# Redesigning an antibody Fv against a PqqD family chaperone

The target was the PqqD family peptide modification chaperone from Paenibacillus macerans.

Target sequence: MSNICKKIKSPCHKVQDDLYLVLSPVGNMVALNESLYFIWDNCNGRKSSHDMAVKLYDLCTNKHEININQMESDIDDAIVSLLEDQLIVRV

Starting Fv, with heavy (HC) and light (LC) chains each numbered sequentially: VH: EVQLQQSGAELVRPGASVKLSCTASGFTFTLIYLHWVKQRPEQGLEWIGRIKIMFGIRRYAPKFQDKATITADTSSNTAYLQLSSLTSEDTAVYYCTRKDNGDTNVISYWGQGTTLTVSS VL: DIQMTQTTSSLSASLGDRVTISCRASQDIGKHVNWYQQKPDGTVKLLIYYASNLASGVPSRFSGSGSGTDYSLTISNLEQEDIATYFCQQNRYTNYTFGGGTKLEIK

The predicted pose of the binder on its target:
């Protein structure tokens, strides 16, 4: 079953290259790198982990080294991390 | 041709901090999980933690949550293990390892190890 | 945390023997068990993953089996190069714990 999630509207500030700070609803500052920020920003209540894996795969220059099923699994791990940090919710 | 080259042996005093390094070659660094493992003769192998390089997501064994910090620098293909508030219990060989990014979900490549000695 | 127990800490055998090294998990880990060989010089390599799959480049005299909580590594036709310490590891649940190791010596 696909993980469909929606980001929680939270204050977010890019503080330097490859670093975003997001203030979670419970008051924790969470650090995201560029790639994890991309996943968080793409959680719109409609995209699955597979949809995001396809999108990220299309942006990569080294496609021959990428297994899409592994990318989907890696994105599932990212979603778990964002859920634990209370930056997204399941829909 | 996969290689994980670790930094050299360290001799440090109790209470100090140390940062061990692991430089990767022969694969796309951002596609892996990189793990750190501690080995002492009487304690065997202990998993310290991992980082998913692409997302910077870190997980630690509970024992190491307040001891270890795992970081990575994608511009140099180098991962780091920082150990703080060193004691004699931190004297060990430390390995960096990588999870195979293919269809297997296992640690398959190990660095040569870095010996850390904590001595008063 | 999942405890991985290798009750035999050392084991002696003769060249050509068949040896079996056991590993028990404190709970069902669904075949998420790996086996590693550490040579006396400290070099570590993967032998078996997912309980029974042979890693690339590993001789076919190595095999793994088991399910649930009980797993084993078997070395058939023991060779001199098999002098090493063998570790099991579970990788189903974070904290990916290792067994205590079994040192294999050849007489």
């Amino acid at each position: 079953m696909s993980n469909i999630c929606k980001k929680i509207k939270s204050p977010c500030h890019k503080v330097q290259d490859d670093l975003y700070l997001v203030l979670s609803p419970v008051g924790n500052m969470v650090a995201l790198n560029e790639s994890l920020y991309f996943i968080w920003d793409n959680c719109n209540g409609r995209k699955s982990s597979h949809d995001m894996a396809v999108k990220l795969y299309d942006l990569c220059t080294n496609k021959h080294e990428i297994n899409i099923n592994q990318m989907e699994s890696d994105i599932d791990d990212a979603i778990v991390s964002l859920l634990e940090d209370q930056l997204i919710v399941r829909v | 041709e996969v290689q994980l080259q670790q930094s050299g042996a360290e001799l440090v005093r109790p209470g100090a901090s140390v940062k061990l390094s692991c430089t990767a070659s022969g694969f796309t660094f951002t596609l892996i999980y990189l793990h750190w493992v501690k080995q002492r003769p009487e304690q065997g192998l202990e998993w310290i933690g991992r980082i998913k390089i692409m997302f910077g997501i870190r997980r630690y064994a509970p024992k190491f949550q307040d001891k270890a910090t795992i970081t990575a620098d994608t511009s140099s293909n180098t991962a780091y293990l920082q150990l703080s508030s060193l004691t004699s219990e931190d004297t060990a060989v430390y390995y960096c390892t990588r999870k195979d990014n293919g269809d297997t979900n296992v640690i398959s490549y190990w660095g040569q190890g870095t010996t850390l000695t904590v001595s008063s | 945390d999942i405890q991985m127990t290798q009750t035999t800490s050392s084991l002696s055998a003769s060249l050509g023997d068949r040896v079996t090294i056991s590993c028990r998990a404190s709970q069902d880990i669904g075949k998420h068990v790996n086996w590693y060989q550490q040579k006396p010089d400290g070099t570590v390599k993967l032998l078996i993953y997912y309980a029974s799959n042979l890693a690339s480049g590993v001789p076919s005299r190595f095999s793994g089996s088991g399910s649930g909580t009980d797993y084993s590594l078997t070395i058939s036709n023991l060779e001199q190069e098999d002098i090493a310490t063998y570790f099991c590891q579970q990788n189903r649940y974070t904290n990916y714990t290792f067994g205590g190791g079994t040192k294999l010596e050849i007489k």

All structures and effects on binding were computed, not measured.

## Step 1: HC phenylalanine 55 to proline, arginine 59 to lysine

Changing HC phenylalanine 55 to proline and arginine 59 to lysine lowered predicted affinity. HC Phe55 had nestled among target Ser35, Leu36, Ile39, Asp74, Ile75 and Ala78. The Fv now docked differently, with the proline against target Cys60 and Thr61, and the lysine did not keep the arginine's salt bridge to target Glu84.

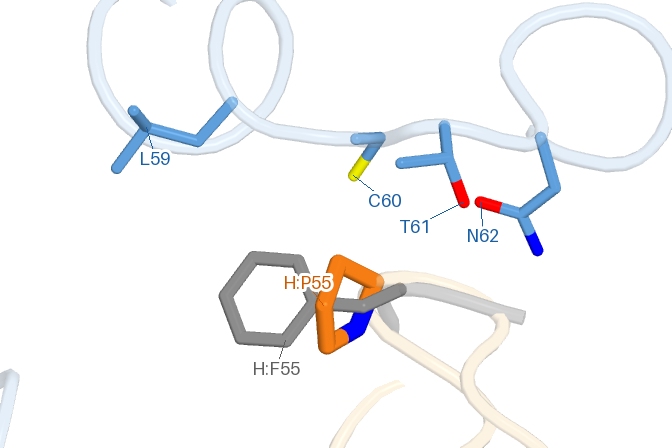
HC phenylalanine 55 (gray) to proline (orange) near target Cys60 and Thr61 (blue), with the old binder superposed on the new pose. Here and below, any dashes link polar atoms that lie close in one sampled model; the text follows the consensus of the predictions, so the two can differ.

## Step 2: HC leucine 31 to arginine

HC leucine 31 to arginine was predicted to be strongly deleterious. The leucine had rested against target Glu65 and Ile66. Arginine might have paired with that glutamate, but no reliable complex emerged, perhaps because the site needed nonpolar packing.

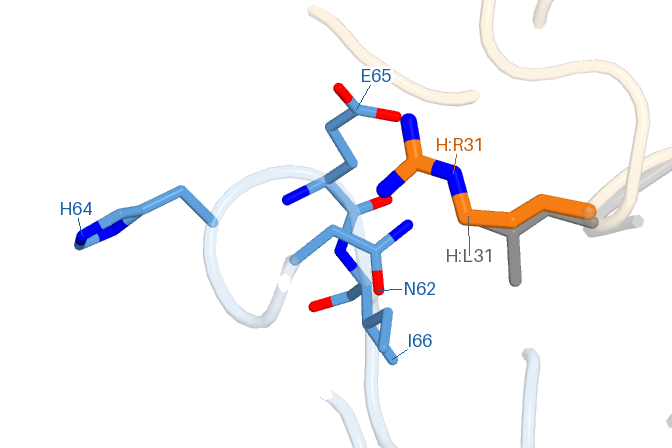
HC leucine 31 to arginine, superposed on the earlier pose, near target Glu65 and Ile66.

## Step 3: HC phenylalanine 55 to asparagine, aspartate 103 to glutamate

With HC phenylalanine 55 changed to asparagine and aspartate 103 to glutamate, predicted affinity decreased sharply. The ring had filled a largely hydrophobic pocket, and the aspartate had hydrogen-bonded to target Asn67. The variant could not be placed with confidence, and either replacement may have contributed.

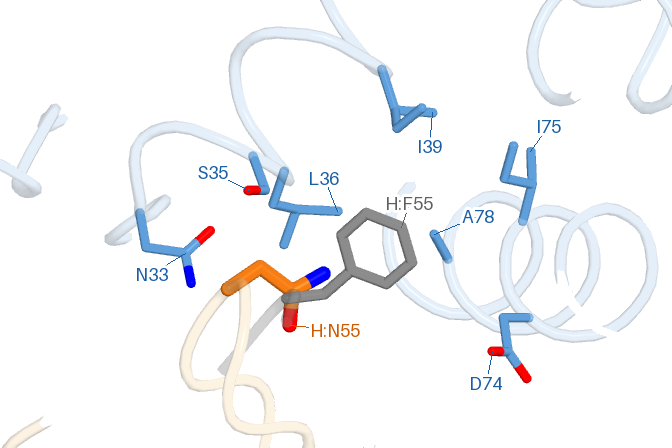
HC phenylalanine 55 to asparagine, superposed on the earlier pose, near target Leu36, Ile39 and Ile75.

## Step 4: HC lysine 99 to asparagine

HC lysine 99 to asparagine was predicted to improve binding, and the variant became the current lead. Neither side chain consistently touched the target, but HC Thr104 gained contact with target Gln70, suggesting an indirect effect through the CDR-H3 loop.

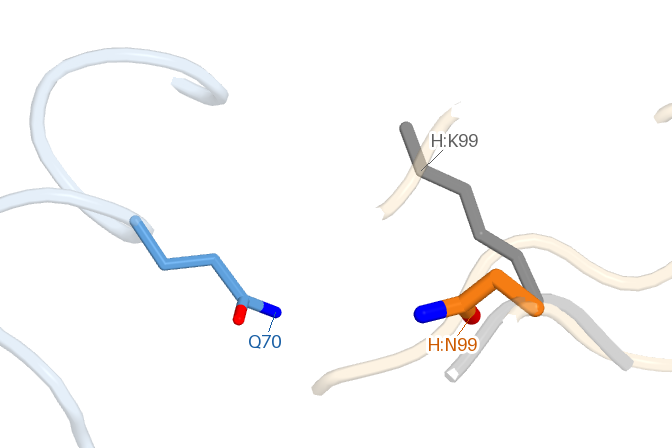
HC lysine 99 to asparagine, with target Gln70.

## Step 5: HC lysine 52 to isoleucine

Changing HC lysine 52 to isoleucine left predicted affinity much lower. The lysine had lain against target Asp74 and formed a salt bridge with it. No convincing pose remained, plausibly because that carboxylate had lost its positive partner.

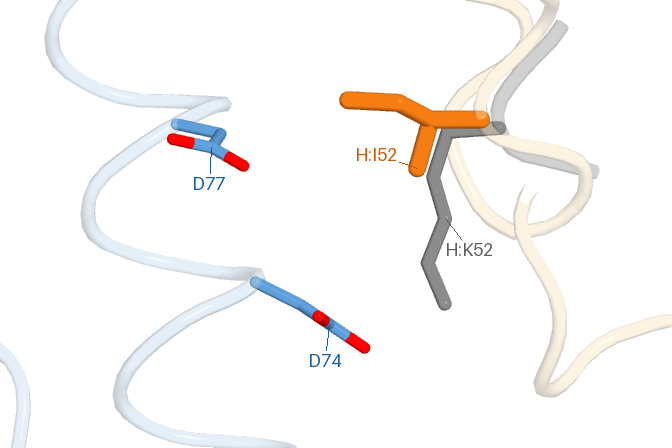
HC lysine 52 to isoleucine, with target Asp74 and Asp77.

## Step 6: HC isoleucine 32 to valine

HC isoleucine 32 to valine was predicted to be about neutral and was not kept. Neither residue made lasting target contact, so trimming a methyl group presumably mattered little.

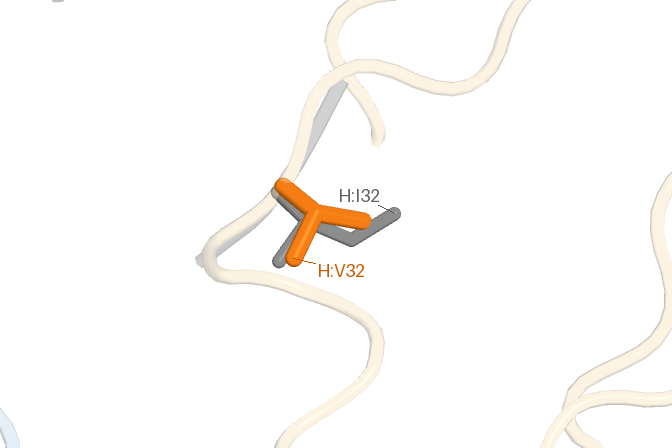
HC isoleucine 32 to valine, with no target residue nearby.

## Step 7: HC threonine 28 and asparagine 99 to glycine

Taking HC threonine 28 and asparagine 99 to glycine was predicted to impair binding severely. The threonine had hydrogen-bonded to target Glu65, while the asparagine had no regular target partner. Docking became uncertain, possibly through loss of that bond or greater loop flexibility.

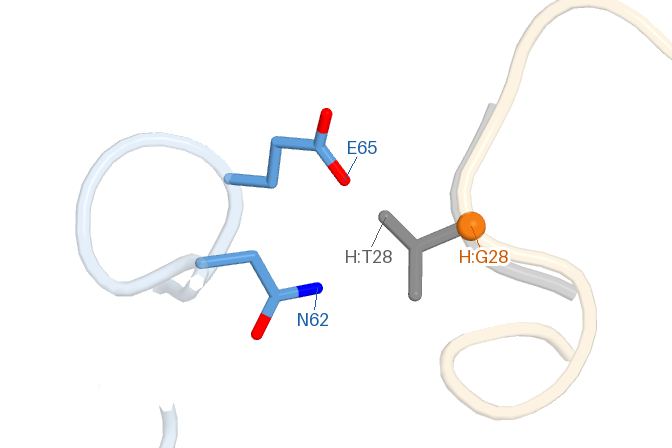
HC threonine 28 to glycine, with target Asn62 and Glu65.

## Step 8: HC tyrosine 33 to arginine, asparagine 101 to leucine

HC tyrosine 33 to arginine, paired with asparagine 101 to leucine, decreased predicted affinity. The tyrosine's hydrogen bond to target Asp77 gave way to an arginine salt bridge with target Asp74; HC position 101 stayed unengaged. HC Lys52 gained a bridge to target Asp77 but lost its packing against Asp74, while HC Ile57 and Arg59 released target Ser81 and Glu84, respectively. Those losses may have outweighed the gains.

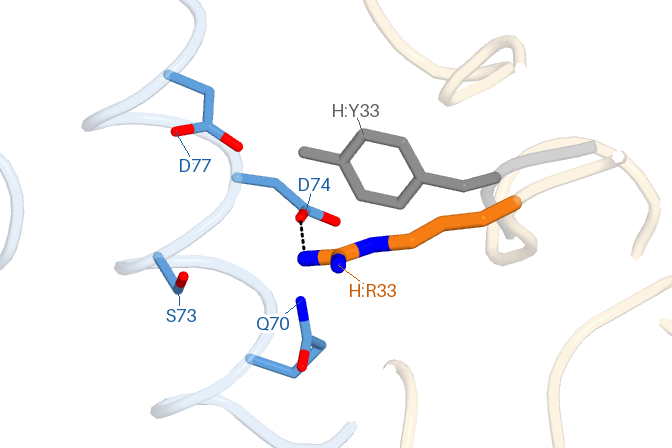
HC tyrosine 33 to arginine, with target Asp74 and Asp77.

## Step 9: HC tyrosine 33 to glutamine, methionine 54 to lysine

After HC tyrosine 33 went to glutamine and methionine 54 to lysine, predicted affinity was far lower. The glutamine lost the bond to target Asp77, and HC Lys52 shifted its contacts as in step 8. HC Lys54 kept a backbone bond to target Asn33 and added contacts with target Ser35, apparently too little to compensate.

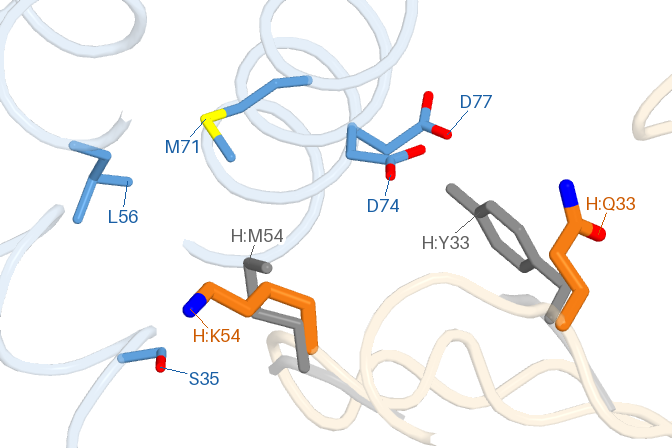
HC methionine 54 to lysine and tyrosine 33 to glutamine, with target Ser35, Asp74 and Asp77.

## Step 10: HC phenylalanine 55 to isoleucine

HC phenylalanine 55 to isoleucine was predicted to be highly deleterious. The ring had reached target Leu36, Ile39, Leu56 and Ile75, whereas the variant gave no trustworthy pose. Hydrophobicity alone seemed insufficient: a smaller, branched side chain probably could not fill this pocket.

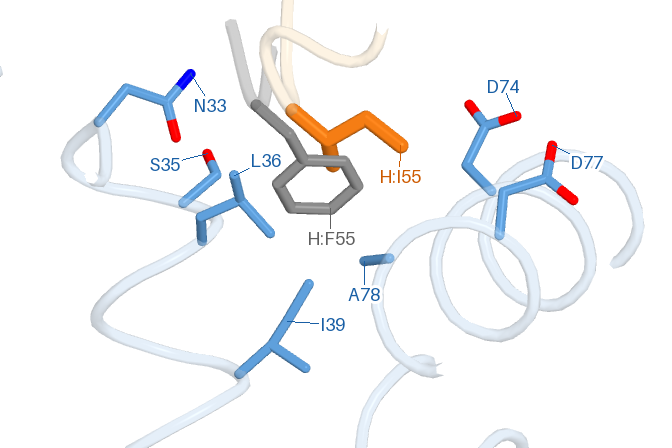
HC phenylalanine 55 to isoleucine, with target Leu36, Ile39 and Ala78.

## Step 11: HC asparagine 101 to proline

Changing HC asparagine 101 to proline left predicted affinity essentially unchanged, so the current lead stood. Neither residue held a persistent target contact, and the loop apparently tolerated the stiffer backbone.

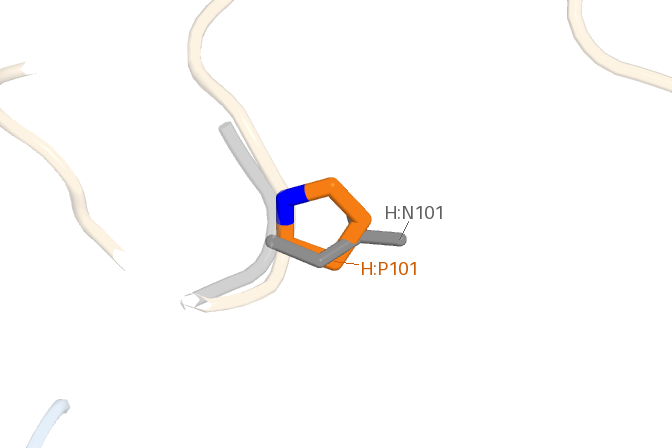
HC asparagine 101 to proline, with no target residue nearby.

## Step 12: HC leucine 31 to tyrosine

With HC leucine 31 changed to tyrosine, predicted affinity increased, and the replacement joined HC Asn99 in the current lead. Tyrosine retained the contacts with target Glu65 and Ile66, extended to Cys60 and Asn62, and hydrogen-bonded to the target backbone at Thr61 and Asn62. HC Met54 also reached target Met71. A ring with a polar tip seemed to suit a loop offering both packing surface and accessible backbone.

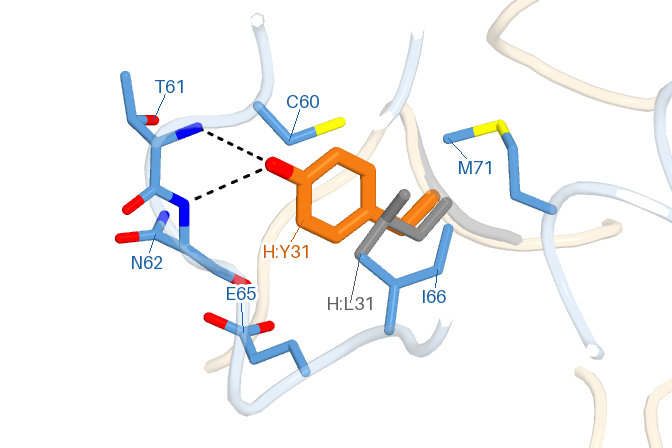
HC leucine 31 to tyrosine, with target Cys60, Thr61, Asn62 and Ile66.

## Step 13: HC tyrosine 33 to arginine, lysine 52 to isoleucine

Together, HC tyrosine 33 to arginine and lysine 52 to isoleucine were predicted to be beneficial, and both entered the current lead. Where tyrosine had bonded to target Asp77, arginine formed salt bridges with Asp74 and Asp77 and a hydrogen bond to Ser73. Isoleucine gave up the lysine's salt bridge and lay against both aspartates.

Each replacement had featured in a predicted loss, in steps 5 and 8. Here arginine probably took over the lysine's electrostatic role without competing against it, although the newly present HC Tyr31 may also have mattered.

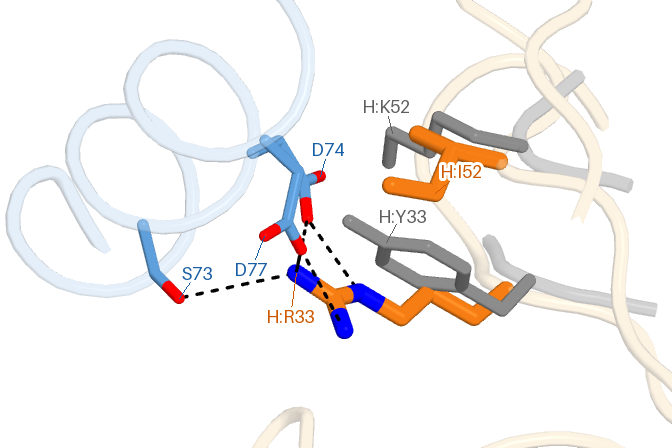
HC tyrosine 33 to arginine and lysine 52 to isoleucine, with target Ser73, Asp74 and Asp77.

## Step 14: HC phenylalanine 55 to serine

HC phenylalanine 55 to serine greatly decreased predicted affinity. Serine made a backbone bond to target Asn33 but kept only target Leu36 of the ring's packing partners, presumably leaving the pocket mostly empty. Despite some new contacts elsewhere, HC Tyr31 lost target Thr61, and HC Arg33 lost its bridge to target Asp77.

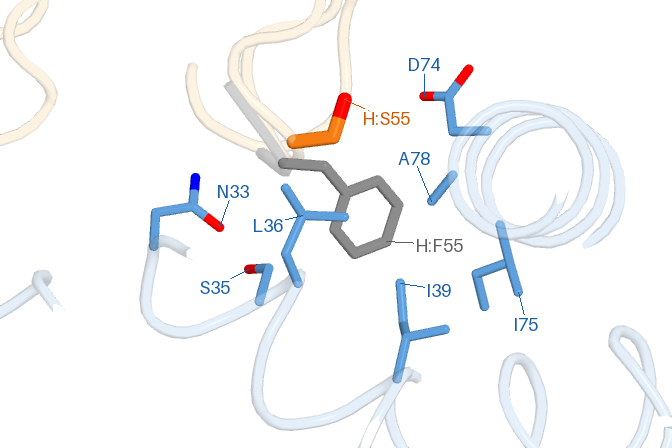
HC phenylalanine 55 to serine, with target Asn33, Leu36 and Ile39.

## Step 15: HC tyrosine 31 to proline, arginine 59 to threonine

Changing HC tyrosine 31 to proline and arginine 59 to threonine was predicted to impair binding greatly. Proline kept contact with target Ile66 and Gln70 but not Cys60 or Thr61, and the short, neutral threonine could not bridge to target Glu84. The costs of these losses could not be separated.

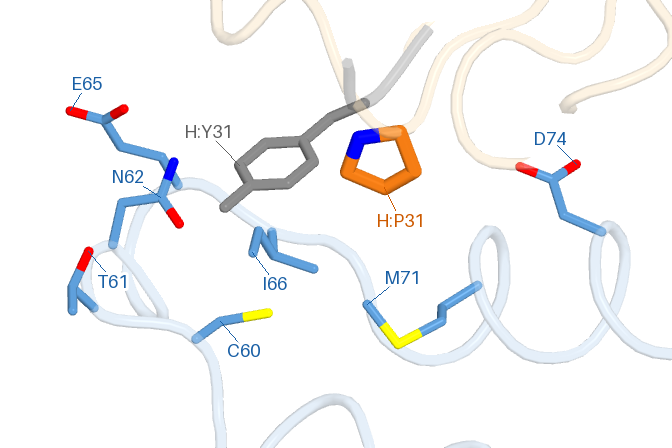
HC tyrosine 31 to proline, with target Cys60, Thr61 and Ile66.

## Step 16: HC isoleucine 52 to alanine, phenylalanine 55 to arginine

HC isoleucine 52 to alanine, with phenylalanine 55 to arginine, gave much lower predicted affinity. No dependable complex was obtained. Alanine would offer less surface to target Asp74 and Asp77, and arginine would bring charge into the ring's hydrophobic pocket.

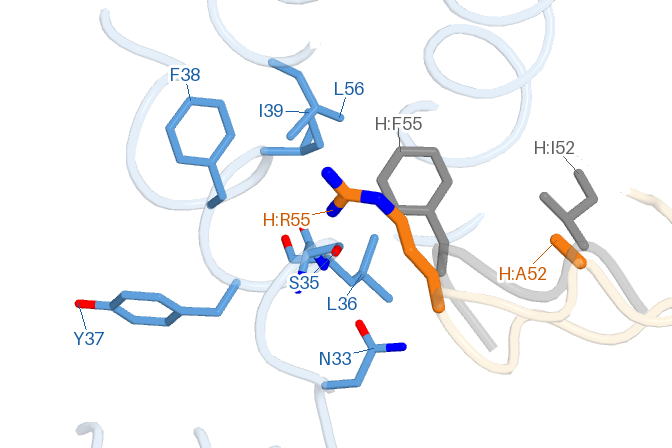
HC phenylalanine 55 to arginine and isoleucine 52 to alanine, superposed on the earlier pose, with target Leu36, Ile39 and Leu56.

## The final design

The best design came from step 13 and carried HC Tyr31, Arg33, Ile52 and Asn99, with the LC unchanged. Its predicted affinity was far higher than at the start, and its interface was modelled with confidence.

Final sequence: VH: EVQLQQSGAELVRPGASVKLSCTASGFTFTYIRLHWVKQRPEQGLEWIGRIIIMFGIRRYAPKFQDKATITADTSSNTAYLQLSSLTSEDTAVYYCTRNDNGDTNVISYWGQGTTLTVSS VL: DIQMTQTTSSLSASLGDRVTISCRASQDIGKHVNWYQQKPDGTVKLLIYYASNLASGVPSRFSGSGSGTDYSLTISNLEQEDIATYFCQQNRYTNYTFGGGTKLEIK

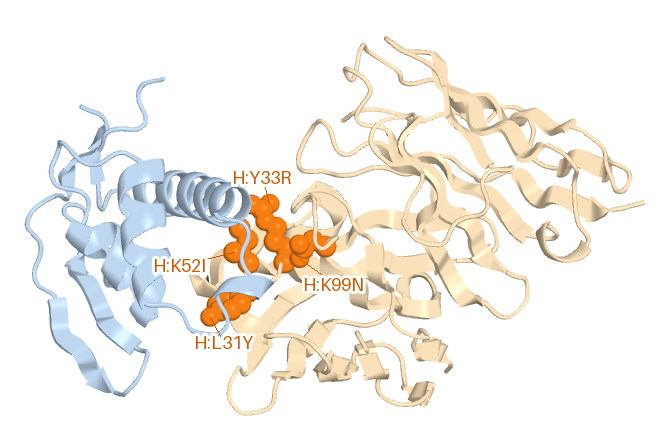
The final complex, with the target pale blue, the binder pale orange and the replaced side chains as orange spheres.

## What this target wants from a binder

The predictions favored an HC interface anchored by phenylalanine at 55, in the pocket lined by target Leu36, Ile39, Leu56, Ile75 and Ala78, with nonpolar HC Met54 and Ile57 alongside. They preferred tyrosine at HC 31 against the loop around target Thr61. The target's acidic helix was best matched by positive charge: HC Arg33 at Asp74 and Asp77, accompanied by nonpolar HC Ile52, with HC Arg50 at Asp77 and HC Arg59 at Glu84. HC Thr28 supplied hydrogen bonds to target Asn62 and Glu65, and asparagine was preferred to lysine at HC 99.

The predictions argued against smaller side chains at HC 55, arginine at HC 31, and removing the positive partner of target Asp74 without supplying another. They favored changing HC 33 and 52 as a pair.